The target is a DUF3303 domain-containing protein from the Terrabacteria group.

Target sequence: MARFMIHWCAPDPTNEKYTQAIVDYIKGGKPMDEYAGFKVLARQIHPHLGGGVLLVEADNLAAVQKHTYPWTKGLGVTATITPGLSDEEYVELEESMSS

Starting nanobody: EVQLLESGGGEVQPGGSLRLSCAASGSTSRVWFQSWYRQAPGKQREWVSTINFFGELLYAESVKGRFTISRDNAKNTLYLQMSSLRAEDTAVYYCARWDLTGSSDPGLEIYWGQGTLVTVKP

In silico complex, binder last:
């Protein structure tokens, strides 16, 4: 699985509907944080910025979007998705290039 | 528009069982996930159980092994089978439904029922 960082932001952090939806989701067992080909490794909420960060493992971007689409398309949450490497993947990459 | 109606609450002795139902009516939409919550007098609403988009069943630690969530898609009804009930399970139980609305540009709508009272007598 690959790693992705998701930086997200509510479109209007002063509107309680976004806060309430996020609170209800988290208190509701985080029901879409894990499924075949996707797992949230960590979440950090930044109320001072109206958003947060997720670190996830996923098979591909499509698997990530099954988590993010209802938020982005349904509630207008913005999300910047950045692919990355684990420590082990980075070492493997660098060693392979050094032949 | 979707309306949710809970039923099946009532009084029960400790160790007893109840089955709650949550019937959805109105326009058909895709469900992202469905949940049960409860609220005891003087307390904040707390999560009980969820069926997620892929059919996985999730439970709060306080109800694992005692409560079973299920659904009947043909009847558009969510269930909560409660057994080994305790006094601390006394609460108003609410269902919630997170719907993916829209055909070409999906929206997200969150619906709540009005609640059904469960009382576990000492």
């Amino acid at each position: 699985m690959a790693r992705f960082m998701i930086h997200w932001c509510a479109p209007d952090p002063t509107n309680e509907k976004y806060t309430q939806a996020i609170v209800d989701y988290i208190k509701g067992g985080k029901p879409m944080d894990e499924y075949a080909g996707f797992k949230v490794l960590a979440r950090q909420i930044h109320p001072h910025l109206g958003g947060g960060v997720l670190l996830v493992e996923a098979d591909n971007l499509a698997a990530v979007q099954k988590h993010t689409y209802p938020w982005t398309k349904g509630l207008g949450v913005t999300a910047t998705i950045t692919p990355g490497l684990s420590d082990e993947e980075y070492v493997e990459l660098e060693e392979s290039m050094s032949s | 528009e979707v309306q949710l109606l809970e039923s099946g609450g009532g009084e029960v002795q400790p160790g007893g069982s109840l089955r709650l139902s949550c019937a959805a009516s109105g326009s058909t939409s895709r469900v992202w996930f469905q949940s049960w919550y409860r609220q005891a007098p003087g307390k904040q609403r707390e999560w009980v159980s969820t069926i997620n988009f892929f059919g996985e069943l999730l439970y709060a630690e306080s109800v694992k092994g005692r409560f079973t969530i299920s659904r009947d898609n043909a009847k558009n009804t969510l269930y909560l089978q409660m057994s080994s009930l305790r006094a601390e399970d006394t609460a108003v139980y609410y269902c919630a439904r997170w719907d993916l609305t829209g055909s070409s540009d999906p929206g997200l709508e969150i619906y709540w029922g009005q609640g059904t009272l469960v009382t576990v007598k000492p």

All structures and binding changes here are computational predictions, not experimental observations.

What does W32F/L58K do to the nanobody? It scores below the starting design. In that design, W32 in CDR1 rests against the target's M32, P70 and W71, and L58 in CDR2 against its P31. A smaller ring and a charged side chain may weaken this hydrophobic packing, but the variant cannot be placed reliably.

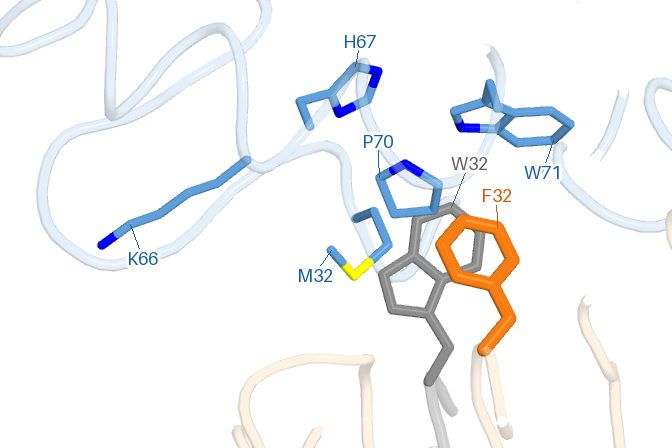
W32F near target M32, P70 and W71, with the old side chain gray, the new one orange and target residues blue. In every panel, a dashed line is a polar contact in that particular model; only those that persist from model to model count as bonds in the text.

How does W32F/F53N/P106N fare? It ranks lower. Binder W32 and F53 both lean on target M32, while P106 in CDR3 only grazes target G74. The new contacts are uncertain, though less aromatic cover for the methionine is a plausible cost.

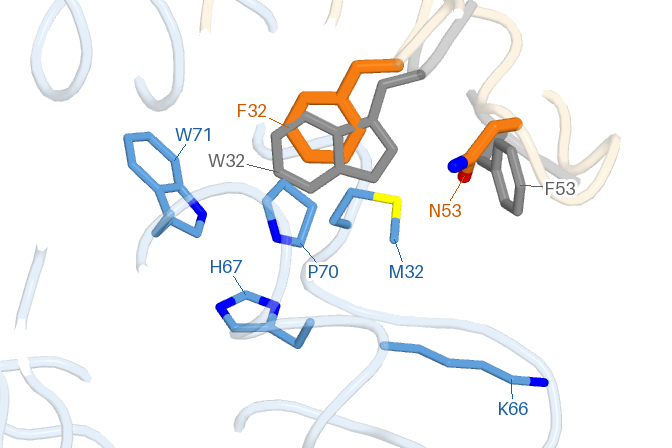
W32F and F53N beside target M32, P70 and W71.

What about F33M/N52Y? Computed binding goes down sharply. Binder F33 sits against target Y25, P31 and M32, and binder N52 hydrogen-bonds to that proline's backbone. Losing a ring at one position and crowding in another nearby may spoil the fit.

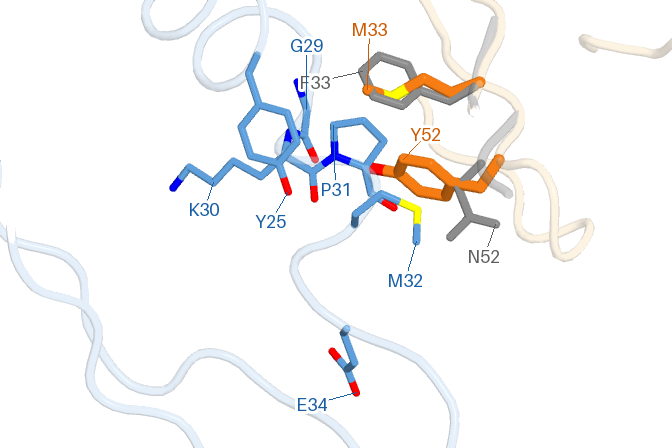
F33M/N52Y laid onto the incumbent's pose, near target Y25, P31 and M32.

Does W32F/F33T/L58K help or hurt? It is expected to hurt. Binder F32 keeps target M32 and P70 but loses W71, which binder L108 picks up. Binder K58 trades packing on target P31 for a hydrogen bond to the backbone of E34. The binder's small T33 reaches target P31 but no longer Y25 or M32, suggesting that lost packing outweighs the gains.

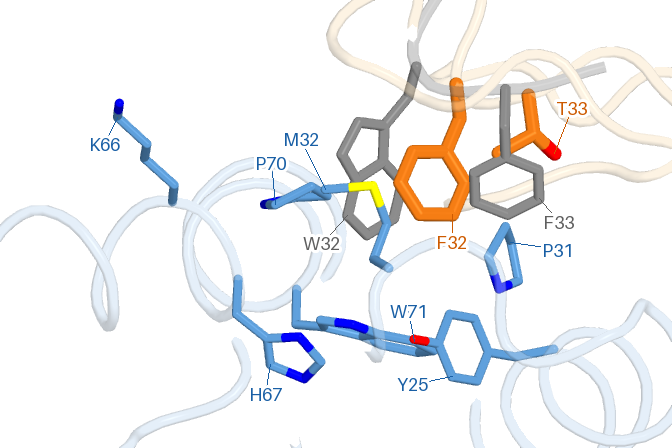
W32F and F33T among target Y25, P31, M32 and W71.

Where does W32F/T50F/I110W land? Below the incumbent. Binder T50 hydrogen-bonds to the backbone of target G28, which a phenylalanine side chain cannot do. I110W adds bulk where the binder only brushed target A21. With no dependable structure, the cause stays open.

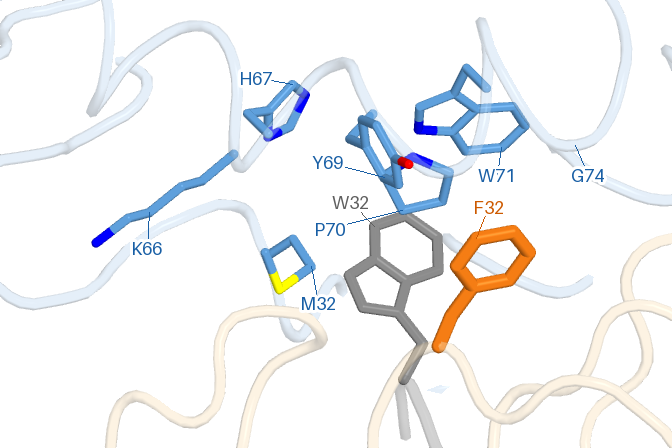
W32F with target M32, Y69, P70 and W71.

What happens with W32K/L108A? The pair is predicted to be very harmful. Binder L108 in CDR3 lies against target G74 and L75, and alanine has much less reach. Lysine, meanwhile, brings a charge to the tryptophan's largely nonpolar site. Either could be responsible.

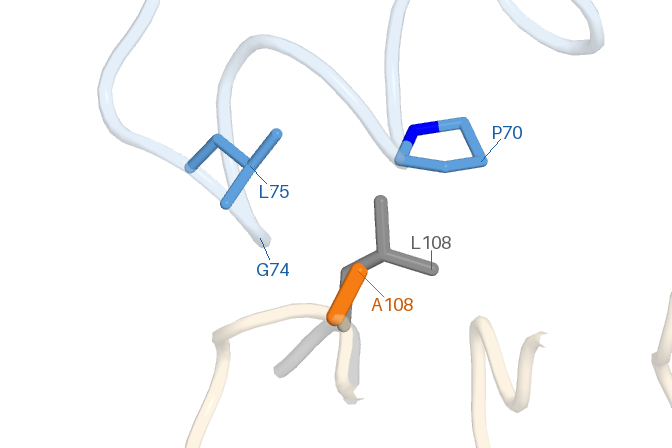
L108A laid onto the incumbent's pose, by target P70, G74 and L75.

And W32F/L58K/G107S? It scores above the starting design and becomes the incumbent, so all three mutations carry forward. Binder F32 meets target M32 and P70, and binder K58 bonds to the backbone of target E34. In CDR3, L100 shifts from target P70 to Y69, while L108 takes up P70 and forms a backbone-to-backbone hydrogen bond with target G74.

Only G107S separates this round from the first, so serine makes the difference in this background. Like the glycine, it hardly touches target G74, and its own contacts do not explain the gain. It may instead favor a loop shape that seats its neighbors better.

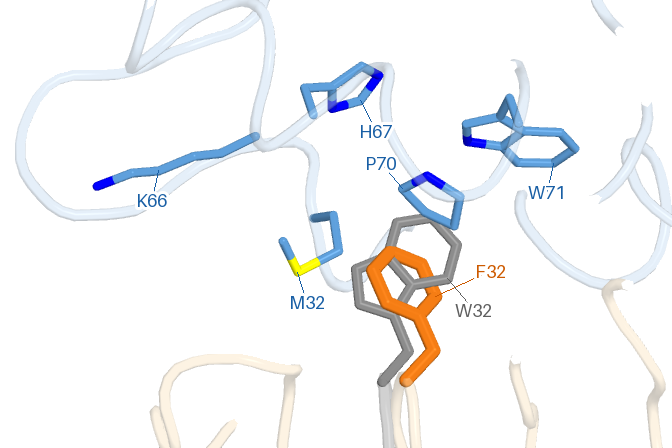
W32F facing target M32, P70 and W71.

What comes of R30I/E56V/P106G? It ranks far lower than the new incumbent. Binder R30 hydrogen-bonds to target Y69, and binder E56 rests on target Y35 while bonding to the backbone of A36. Neither replacement side chain can make such bonds, and glycine may loosen CDR3.

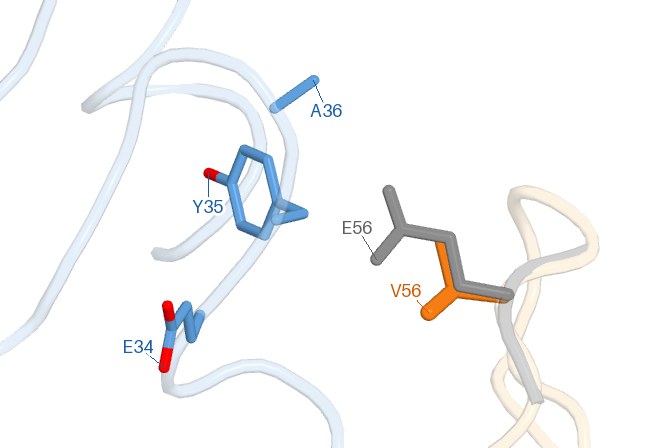
E56V laid onto the incumbent's pose, near target E34, Y35 and A36.

How does CDR3 take W98F/L100Y? Computed binding falls steeply. Binder W98 spans target A21, D24, Y25 and W71, and binder L100 meets target Y69 and K73. Phenylalanine may be too small for the first site, or tyrosine too bulky for the second.

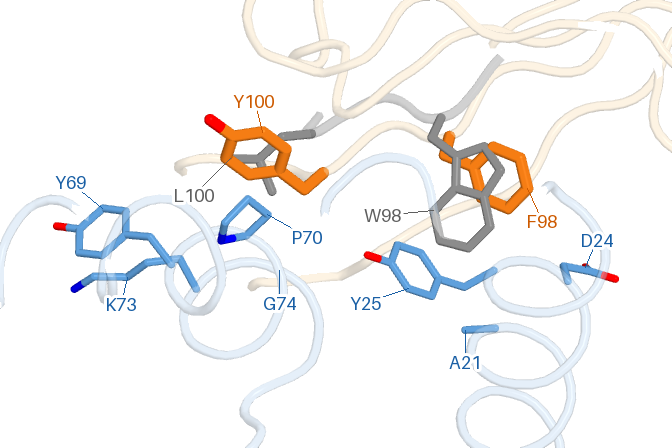
W98F/L100Y with target A21, D24, Y25, Y69 and K73.

What if the mutations are W98K/L100F/S107N? They are expected to hurt badly. Lysine could in principle pair with target D24, but no trustworthy structure supports that. It also gives up tryptophan's broad face, while the other mutations enlarge side chains near target Y69 and G74.

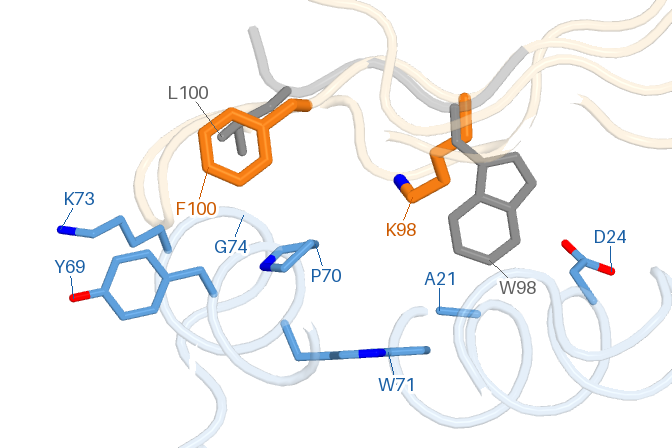
W98K and L100F around target D24, Y69, W71 and K73.

Which way does N52A/P106Y/L108S move the ranking? Far down. Alanine removes the amide that bonds to target P31, and serine replaces a leucine nestled against target P70, G74 and L75. Both losses look costly, though the added tyrosine could contribute too.

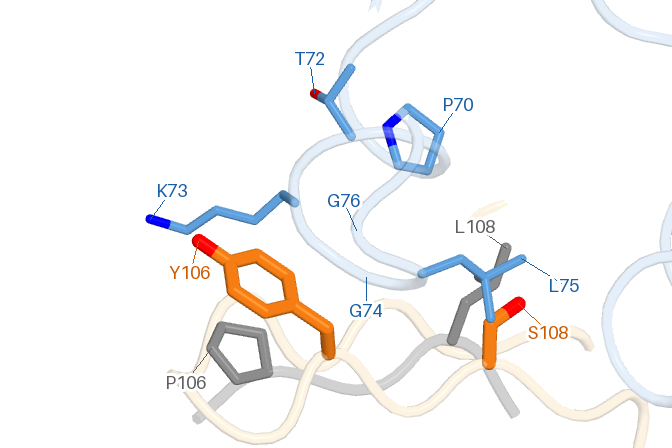
P106Y and L108S laid onto the incumbent's pose, near target P70, K73, G74 and L75.

What is the effect of F33I/L100V/P106K? It scores far below the incumbent. Isoleucine and valine are still hydrophobic, but smaller and branched nearer the backbone, so they may fall short of target Y25 and Y69, respectively. The new lysine also puts a like charge near target K73.

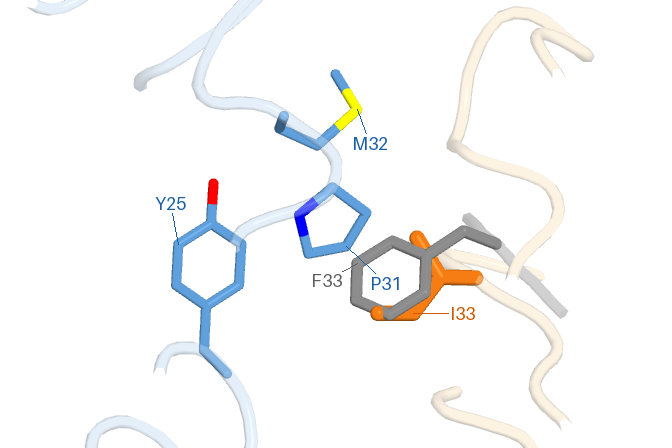
F33I next to target Y25, P31 and M32.

How about T50N/W98L? This is predicted to be strongly harmful. Binder T50 sits on target P31, where asparagine would be more polar, and leucine probably cannot cover the helical surface that binder W98 does. Every replacement of that tryptophan so far accompanies a large drop, though never as a lone mutation.

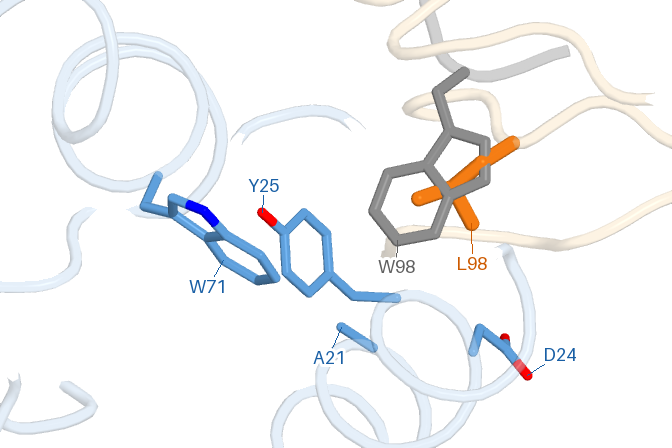
W98L against target A21, D24, Y25 and W71.

Where does F33K/L100Y/I110T rank? Much lower. A charge replaces the ring on target Y25, P31 and M32, and tyrosine again displaces binder L100. Binder I110 only skims target A21 and D24, making the other two mutations likelier causes, although the variant's placement is unresolved.

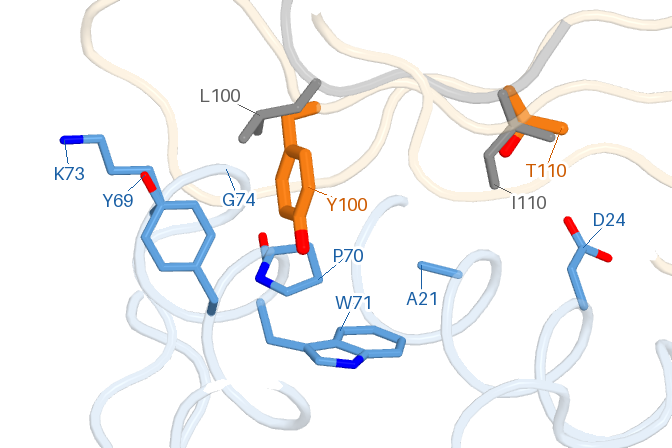
L100Y and I110T laid onto the incumbent's pose, with target A21, D24, Y69 and K73.

What does P106E/S107Q bring? Computed binding goes down. Binder E106 stays peripheral, and binder Q107 gains a backbone hydrogen bond with target G74. However, binder L100 loses target Y69, and binder L108 exchanges packing on target P70 and G74 for W71. The new bond apparently does not repay that rearrangement.

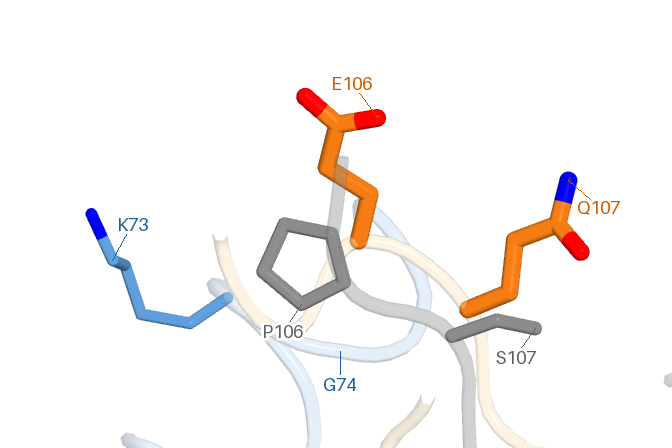
P106E/S107Q beside target K73 and G74.

How does E56V/I110K compare? It scores far above the incumbent and replaces it. Binder K110 forms a salt bridge with target D24, which isoleucine scarcely reached. Binder V56 stays against target Y35 but gives up the bond to A36. Elsewhere, binder N52 and K58 gain hydrogen bonds to the target backbone at E34 and G29, respectively, and binder F32 moves from target M32 to Y69. The charge pair is an attractive explanation, but neither mutation is tested alone.

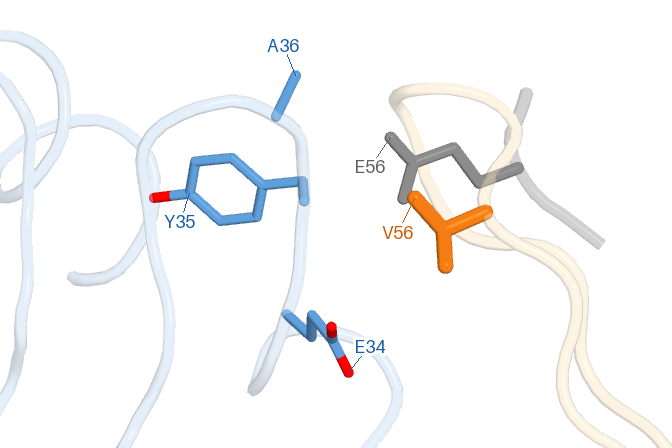
E56V alongside target E34, Y35 and A36.

The best design overall carries W32F/E56V/L58K/G107S/I110K. It ranks far higher than the start, with moderate confidence in its predicted interface.

Final nanobody: EVQLLESGGGEVQPGGSLRLSCAASGSTSRVFFQSWYRQAPGKQREWVSTINFFGVLKYAESVKGRFTISRDNAKNTLYLQMSSLRAEDTAVYYCARWDLTGSSDPSLEKYWGQGTLVTVKP

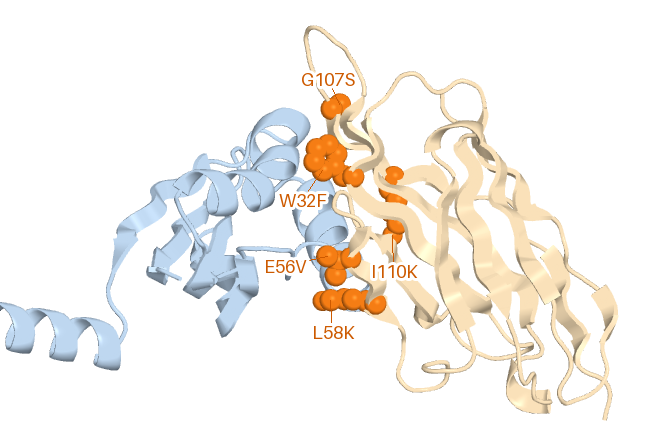
The final complex, with the target pale blue, the binder pale orange and side chains that differ from the start as orange spheres.

For this target, the predictions favor broad aromatic packing: binder F33 on target Y25, P31 and M32, and binder W98 across target A21, D24, Y25 and W71. The binder's F32, L100 and L108 cover the target helix from Y69 to L75, with serine preferred at binder position 107. In CDR2, hydrophobic F53, F54 and V56 cover target M32 and Y35.

Polar groups are favored where they have partners. Binder W47, T50, N52 and K58 bond to the target backbone between G28 and E34, and binder K110 offers a positive charge to target D24. Because mutations come in groups, the cautions are tentative: avoid shrinking or charging binder F33 and W98, resizing L100 and L108, or replacing the small hydrogen-bonding side chains of T50 and N52.